# Minibinder mutations at the interface with nascent polypeptide-associated complex protein

The target is nascent polypeptide-associated complex protein from Euryarchaeota.

Target sequence: MFDQKKMRKLMKRAGVKMTEIEAEEVIIKTPDEEYVFKNPDVAVISAAGQKTFQLSGNYITRRRKKEIPEKDIKLVAERANCTAEEAEKSLREAEGDIAAAILQLTKE

Starting binder sequence: SIYERRARRIEELLNRLAPDWRFTYRGVNEEGWPVFLSRKGVVAEVKPENLQRLIDLIEEAIAAQ

In silico complex, binder last:
């Protein structure tokens, strides 16, 4: 078994530049979705005053939880005659659909 | 790069020495140094003048196992 201490010693004896990142999780957030890497391989290469990160591994894709614009919350609250908290909850249930959120709040 | 044959040899030897590390030769950095990435999140950047020394040390370590 060749553990990390032995590898470090060997690389130092050989004059090798050795860098480590122990990443448990990496999340790449886009406007619509997230790429979630569990225990990926992450390498940092330093050259010419820049650091470059190389990421590899398996990932899953999941939908981002959208932030609800404050103006949409105000609009729903005004049209449905409700609090901002009620408007925000209704908008989350309606996945950002203003008309559906108002309908939910004004029905019965 | 012009060092590819020795870099592939190093990749092979590292994986014989420490197969759980899963080293991969990734080409050269901006300075022309061969770069090796492991699955343990380790990057090794090897100056060309140290390529043979690294080979010799890995072979020595394998023989000592």
């Amino acid at each position: 078994m060749f553990d990390q201490k032995k590898m470090r010693k060997l690389m130092k004896r050989a004059g090798v530049k050795m860098t480590e990142i122990e990443a448990e999780e990496v999340i790449i957030k886009t406007p619509d979705e997230e790429y979630v890497f569990k225990n990926p391989d992450v390498a940092v290469i330093s050259a010419a005053g820049q650091k470059t990160f190389q990421l590899s591994g398996n990932y899953i894709t999941r939908r981002r939880k959208k932030e609800i614009p404050e103006k949409d919350i105000k609009l729903v609250a005004e049209r449905a005659n409700c609090t901002a908290e009620e408007a925000e909850k209704s908008l989350r249930e309606a996945e950002g659909d203003i008309a559906a959120a108002i309908l939910q709040l004004t029905k019965e | 790069s012009i060092y590819e044959r020795r870099a592939r040899r190093i990749e092979e030897l590292l994986n014989r020495l420490a197969p759980d590390w899963r080293f991969t030769y990734r080409g050269v950095n901006e300075e022309g140094w061969p770069v090796f990435l492991s699955r343990k999140g380790v990057v090794a950047e090897v100056k060309p003048e140290n390529l043979q020394r690294l080979i010799d040390l890995i072979e020595e370590a394998i023989a000592a196992q």

Every structure here, and every gain, loss or tie in binding, is a computational estimate rather than a measurement.

## The binder's sheet and its neighboring loops

Once Arg26 to Phe and Pro34 to Tyr are made, the binder is predicted to grip the target more loosely than the parent sequence, which for now is the starting design. Arg26, on the binder's first strand, only grazes target Gln54, and Pro34, on the second, makes no lasting contact. The variant has no reliable modelled pose, so contacts cannot explain the drop. Neither mutation is kept.

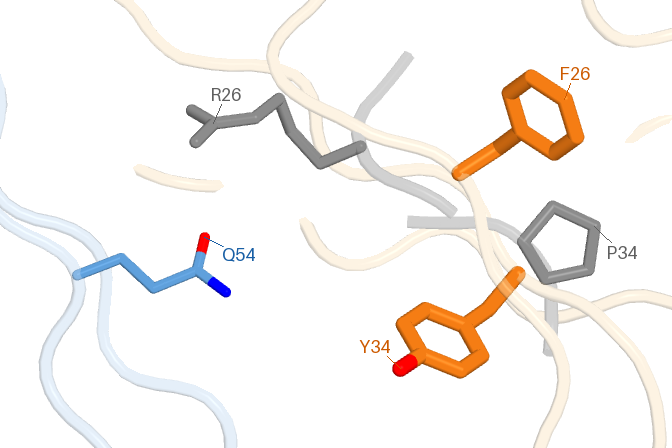
Arg26 to Phe and Pro34 to Tyr, overlaid on the earlier pose near target Gln54, with old side chains gray, new ones orange and target residues blue. Dashes in these pictures mark polar contacts in a single prediction; the discussion ignores those that don't recur across predictions.

With Lys40 to Val and Asn50 to Glu applied, predicted binding is reduced. The binder's loop residue Lys40 hardly reaches target Asp41, but Asn50, in its second helix, hydrogen bonds to the backbone of target Gly15. Glutamate cannot donate a hydrogen bond as an amide can, which may matter, though the variant's placement is too uncertain to check. The parent sequence stays.

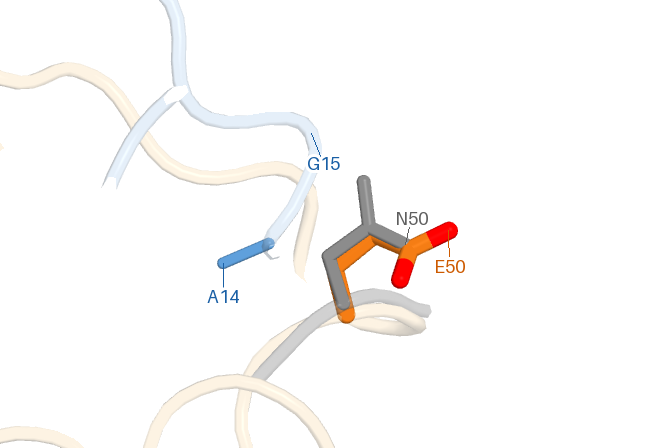
Asn50 to Glu, overlaid on the earlier pose, with target Ala14 and Gly15.

If Trp21 to Tyr and Leu57 to Asp were made, the model says binding would be compromised. Trp21, in a binder loop, hydrogen bonds to the backbone of target Phe2 and lies against target Gln4, Met7 and Met18. Leu57, in the second helix, rests on target Arg13 and Ala14. A smaller ring or a charge in place of leucine could each weaken these contacts, but no trustworthy pose emerges, and both are dropped.

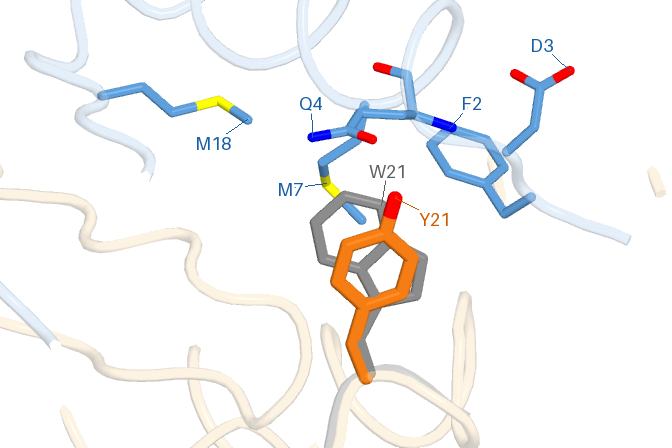
Trp21 to Tyr, overlaid on the earlier pose, with target Phe2, Gln4, Met7 and Met18.

Following Asn29 to Tyr, the complex shows essentially unchanged predicted binding. This position on the binder's first strand goes from no stable contact to lying against target Ile45 and Ala47, and binder Glu30 reaches target Ser46. Meanwhile, the backbone hydrogen bond between binder Gly41 and target Ile21 disappears. Gains and losses may cancel, and Asn29 stays.

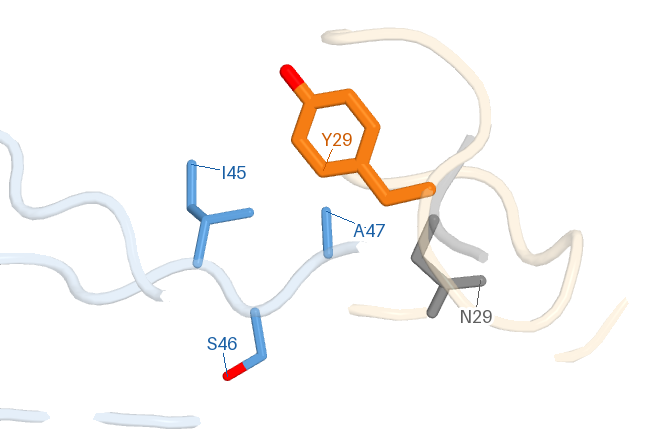
Asn29 to Tyr beside target Ile45, Ser46 and Ala47, with the old binder overlaid on the new pose.

When introduced into the binder's third strand, Val42 to Ile has no clear effect on computed binding. Valine touches target Met18 and Glu20, while isoleucine touches Met18 and Gln4. Both are branched, nonpolar and well suited to a strand, so the extra carbon seems only to swap neighbors. Valine is retained.

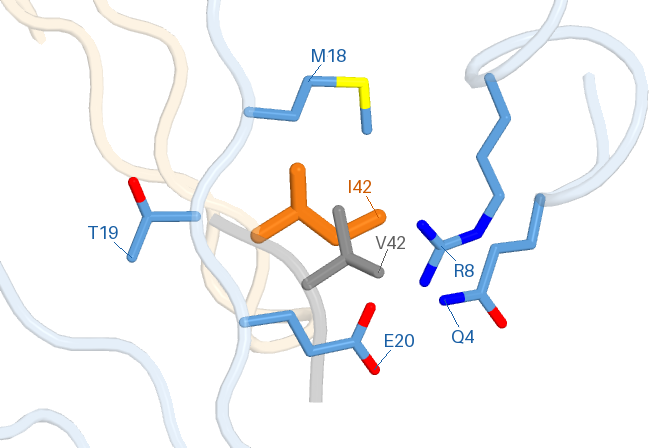
Val42 to Ile with target Gln4, Met18 and Glu20.

## The binder's second helix

If Asn50 to Asp and Leu57 to Tyr are made, binding is expected to be poorer. The parent sequence uses these positions to bond to target Gly15 and to cover target Arg13 and Ala14, but the variant cannot be placed with confidence. An acid at binder position 50 has again accompanied a loss, which hints that the amide matters, although tyrosine could be responsible. Both are discarded.

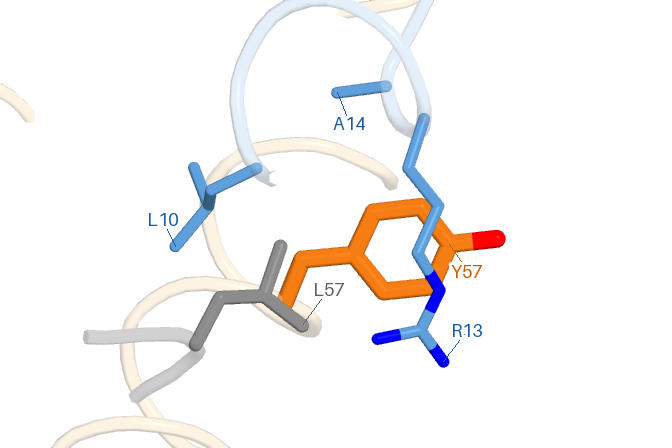
Leu57 to Tyr with target Leu10, Arg13 and Ala14.

Once Arg53 to Leu is made, the modelled binder holds the target about as tightly as the parent sequence does. Leucine keeps the contact with target Ala14 but gives up arginine's hydrogen bond to the backbone of target Arg13. The contacts of binder Glu30 with target Ala47 and binder Gly41 with target Ile21 also go. None of these appears essential, but with no gain, Arg53 remains.

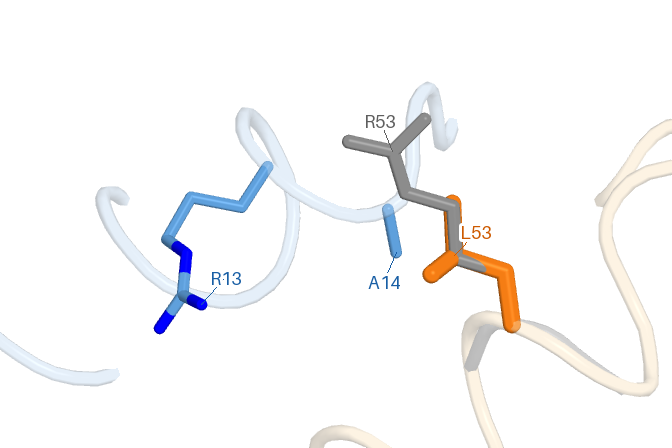
Arg53 to Leu beside target Arg13 and Ala14, with the old binder overlaid on the new pose.

With Asn29 to Gly and Leu57 to Phe applied, predicted binding is maintained. Phenylalanine covers target Arg13 and Ala14 as leucine does, so a nonpolar ring seems to fit. Glycine only skims target Ser46 and Ala47. Binder Glu30 gains contact with target Ser46, while binder Gly41 and Arg53 lose their hydrogen bonds to the target backbone. The parent sequence is unchanged.

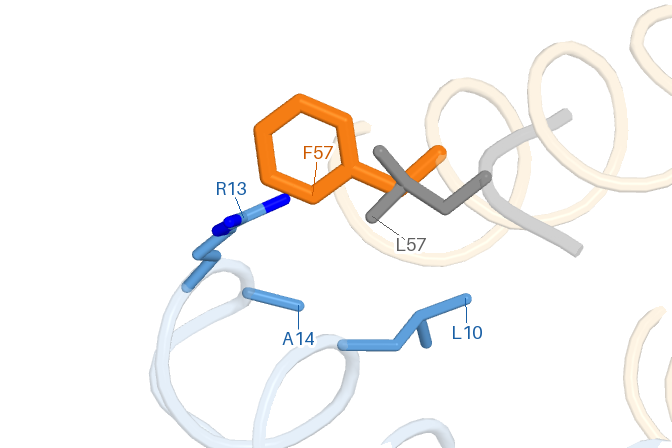
Leu57 to Phe with target Leu10, Arg13 and Ala14.

## Binder loops and helices around the interface

If Arg39 to His and Lys40 to Met were made, computed binding would be about the same. In this binder loop, Arg39 forms a salt bridge with target Asp41, whereas histidine merely brushes target Asp41, Gln54 and Ser56. Methionine is as marginal as the lysine it replaces. The salt bridge therefore looks dispensable, perhaps because exposed ion pairs compete with water. Neither mutation is adopted.

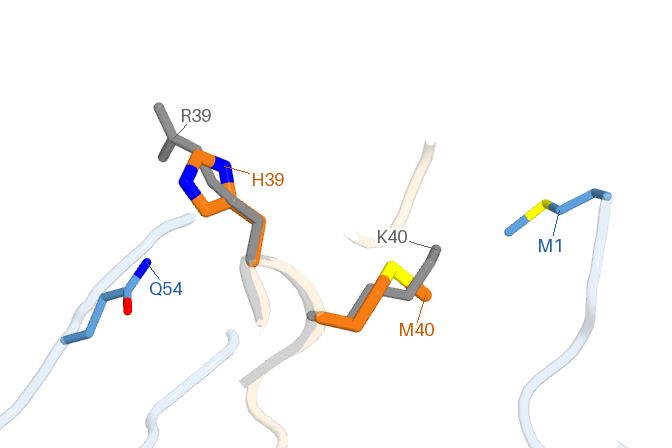
Arg39 to His and Lys40 to Met with target Met1 and Gln54, the old binder overlaid on the new pose.

Following Leu17 to Ile and Ala61 to Val, the complex shows no real change in predicted binding. Either isomer at position 17, in the binder's first helix, sits against target Phe2. Position 61, in the second helix, stays at the fringe of target Phe2 and Leu10. Binder Gly41 again loses its bond to target Ile21. These conservative swaps add no contact and are left behind.

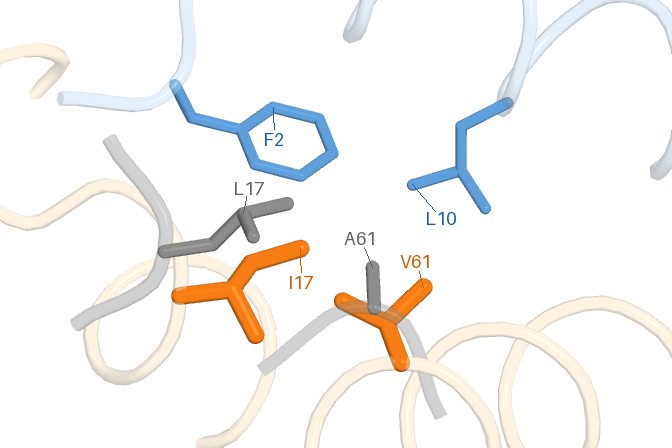
Leu17 to Ile and Ala61 to Val with target Phe2 and Leu10.

When introduced together, Arg26 to Pro and Leu57 to Met impair predicted binding. No dependable pose shows whether methionine still covers target Arg13 and Ala14. Proline lacks a backbone NH and often disrupts strands, so damage to the binder's sheet is a plausible cause, though this pair does not isolate it. Both are set aside.

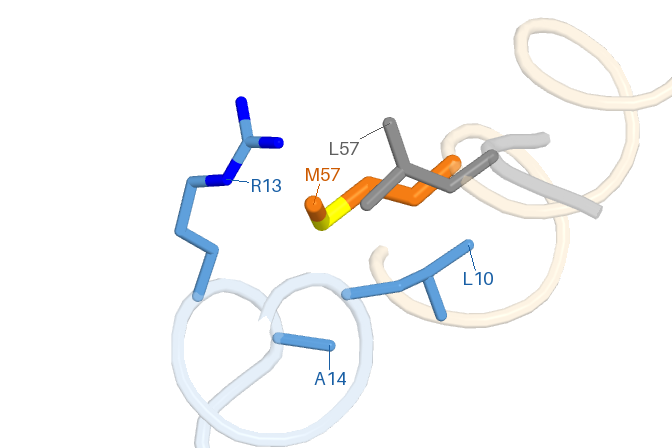
Leu57 to Met with target Leu10, Arg13 and Ala14.

## Where the binder's strands meet the target's

If Glu30 to Asp and Ala44 to Leu are made, binding is predicted to be better. On the binder's third strand, Ala44 reaches only target Met11, while leucine also reaches target Val16 and Met18, apparently filling a hydrophobic hollow. In the binder loop, Glu30 leans on target Ala47 and Ala48. The shorter Asp30 keeps the Ala47 contact, pairs backbone to backbone with target Ser46, and hydrogen bonds to the main chain of target Ala48 and Gly49.

Binder Leu54 takes over from binder Leu14 in touching target Met11, while binder Gly41 and Val42 let go of target Ile21 and Glu20, respectively. Either mutation could account for the gain, and both enter the parent sequence.

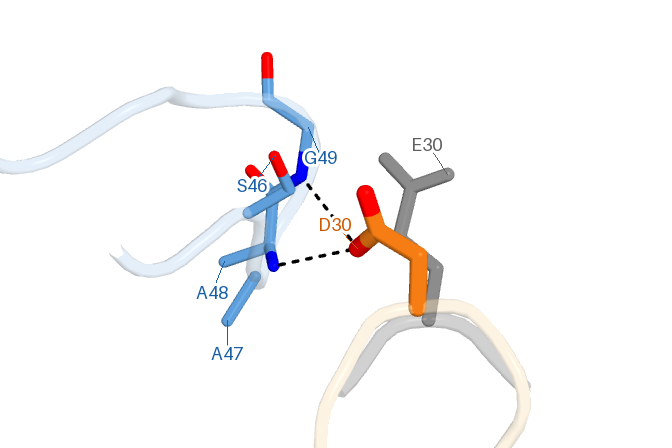
Glu30 to Asp with target Ser46, Ala47, Ala48 and Gly49, the old binder overlaid on the new pose.

Once Leu17 to Ile and Glu45 to Met are made, the binder is expected to hold the target less tightly than the new parent sequence does. Ile17 still touches target Phe2. On the binder's third strand, Met45 preserves the backbone pairing and side-chain contact with target Lys17 but cannot form the salt bridge that Glu45 now makes to it. Since Ile17 was tolerated earlier, the missing charge is the likelier cause. Neither is carried forward.

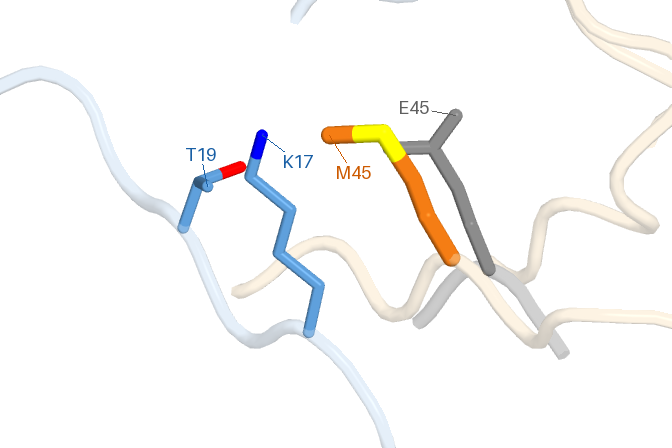
Glu45 to Met with target Lys17 and Thr19.

With Arg26 to Phe and Leu37 to Ser applied, modelled binding is enhanced. In the current parent sequence, both binder residues lie against target Ile45, and Arg26 hydrogen bonds to target Gln54. Afterwards both still touch Ile45, but Ser37, on the second strand, supplies the bond to Gln54. Binder Arg39 gains a backbone hydrogen bond to target Ser56, while binder Asp30 loses its pairing with target Ser46.

The positions seem to divide the work, with a ring for the nonpolar isoleucine and a hydroxyl for the amide. Phe26 was also in the first variant, which fared worse, so its value may depend on its surroundings. Both mutations are kept.

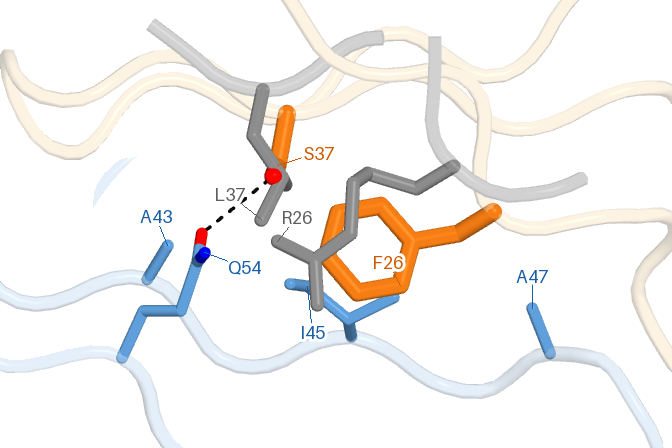
Arg26 to Phe and Leu37 to Ser with target Ala43, Ile45, Ala47 and Gln54.

If Arg39 to Phe were made, predicted binding would be improved. The binder loop retains its backbone hydrogen bond to target Ser56, the ring settles against target Gln54, and binder Ser38 gains a backbone hydrogen bond to that same glutamine. As the only mutation, Phe39 earns the credit. Histidine brought no gain here in an earlier setting, so the larger, less polar ring may be what helps seat the loop. Phe39 joins the parent sequence.

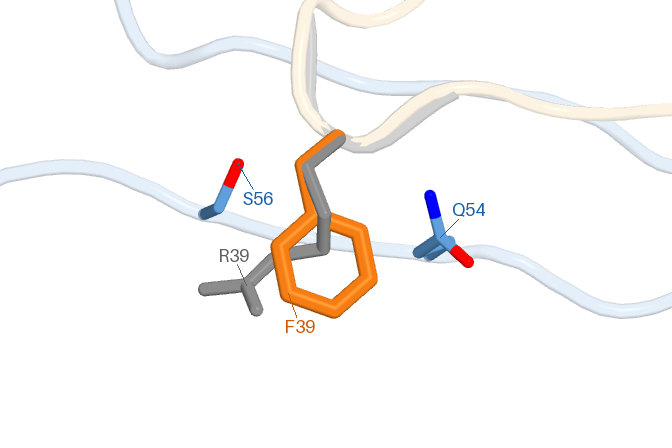
Arg39 to Phe with target Gln54 and Ser56.

Following Val35 to Met and Val42 to Met, the complex shows impaired binding in the model. Position 35, on the binder's second strand, shifts from target Ala47 to Ile45, and position 42 spreads from target Met18 to Met7 and Glu20 as well. Binder Asp30 gains a hydrogen bond to the backbone of target Ala48, but binder Val28 loses its backbone pairing with that residue, and binder Leu44 loses target Met18. The longer chains may disturb their neighbors' fit, so both valines stay.

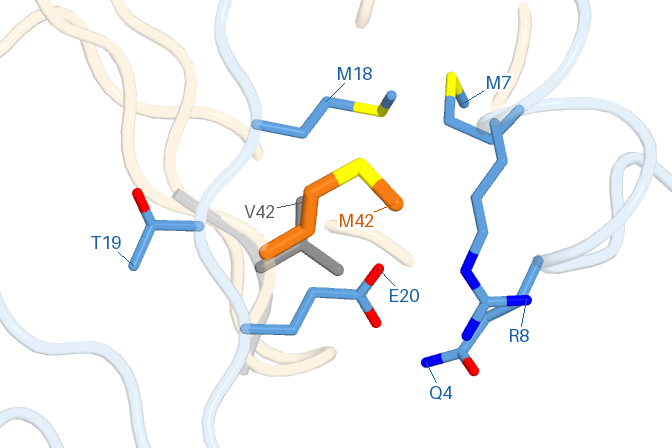
Val42 to Met with target Met7, Met18 and Glu20.

When introduced into this binder, Phe26 to Met and Glu45 to Leu weaken predicted binding. Met26 still touches target Ile45, but binder Ser37 loses its hydrogen bond to target Gln54. Leu45, like methionine before it, remains against target Lys17 without the salt bridge. This repeat strengthens the case for an acid there, although neither variant changes it alone. The pair is rejected.

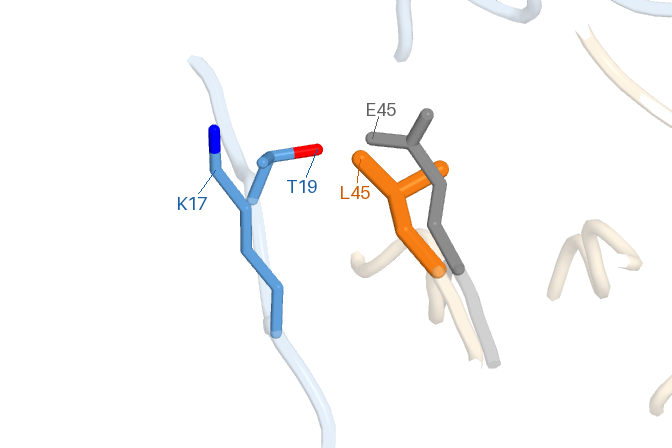
Glu45 to Leu with target Lys17 and Thr19.

## The target's helix and sheet face

If Lys40 to Ala and Leu54 to Asn are made, binding is expected to be much poorer. Binder position 40 hardly meets target Asp41 either way. Leu54, in the binder's second helix, nestles among target Met11, Ala14 and Val16, whereas asparagine leaves Met11 and only grazes the others.

The Glu45 salt bridge and Asn50 hydrogen bond from the binder also vanish, and new contacts from binder Phe26 to target Thr52 and binder Ala61 to target Leu10 do not compensate. A polar amide in this hydrophobic patch is the probable cause, and the parent sequence stands.

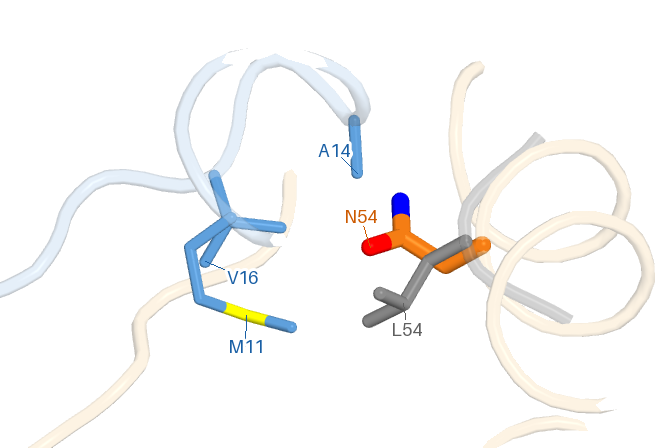
Leu54 to Asn with target Met11, Ala14 and Val16.

Once Phe23 to Trp and Gly41 to Phe are made, the predicted grip is about as tight as that of the parent sequence. Trp23, on the binder's first strand, touches target Met7 just as phenylalanine does. On the third strand, Gly41 makes only glancing contact, while Phe41 spreads over target Asp41, Val42, Ala43, Gln54 and Ser56. However, binder Ser37, Ser38 and Phe39 all lose their hold on target Gln54. The ring seems to trade existing contacts for its own, and neither mutation is kept.

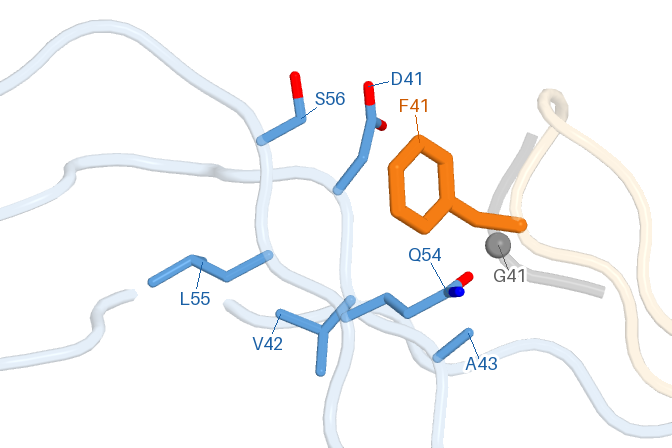
Gly41 to Phe with target Asp41, Val42, Ala43, Gln54 and Ser56.

## What this target wants from a binder

The best design overall carries Arg26 to Phe, Glu30 to Asp, Leu37 to Ser, Arg39 to Phe and Ala44 to Leu. It is predicted to bind far better than the starting design, with a confidently modelled interface.

Final binder sequence: SIYERRARRIEELLNRLAPDWRFTYFGVNDEGWPVFSSFKGVVLEVKPENLQRLIDLIEEAIAAQ

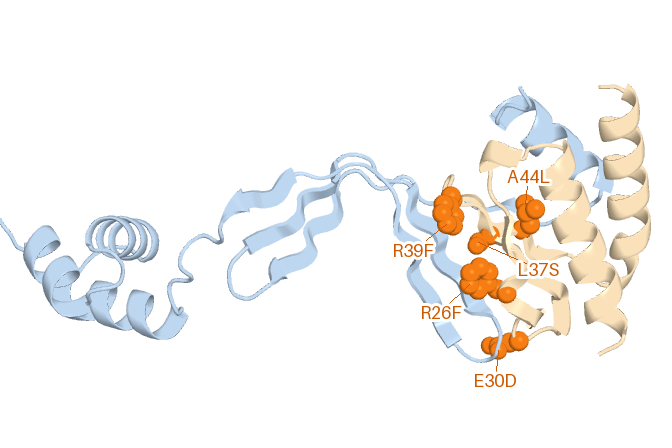
The whole final complex, with the target pale blue, the binder pale orange and side chains that differ from the start as orange spheres.

The predictions favor nonpolar side chains over target Met11, Ala14, Val16 and Met18, supplied chiefly by binder Leu44 and Leu54. Binder Trp21 and Phe23 cover target Met7, Leu17 meets target Phe2, and position 57 accepts leucine or phenylalanine against target Arg13 and Ala14.

They also favor strand pairing, from binder Val43 and Glu45 to target Thr19 and Lys17, and from binder Val28 to target Ala48. Binder position 45 appears to need an acid for target Lys17, and position 50 may need its amide for target Gly15. On the target's sheet, the preferred arrangement is binder Phe26 on Ile45, with a small hydroxyl at binder position 37 and phenylalanine at 39 engaging Gln54. Binder Asp30 arrived together with Leu44 but is not among the final model's main contacts, so its role is uncertain.

The clearest thing to avoid is a polar residue at binder position 54. The predictions also caution against removing the charge at 45, putting an acid at 50, placing proline at 26, and lengthening both valines at 35 and 42, though all of these come from paired mutations. Extra bulk that gains contacts while costing backbone hydrogen bonds brings no predicted benefit in these variants.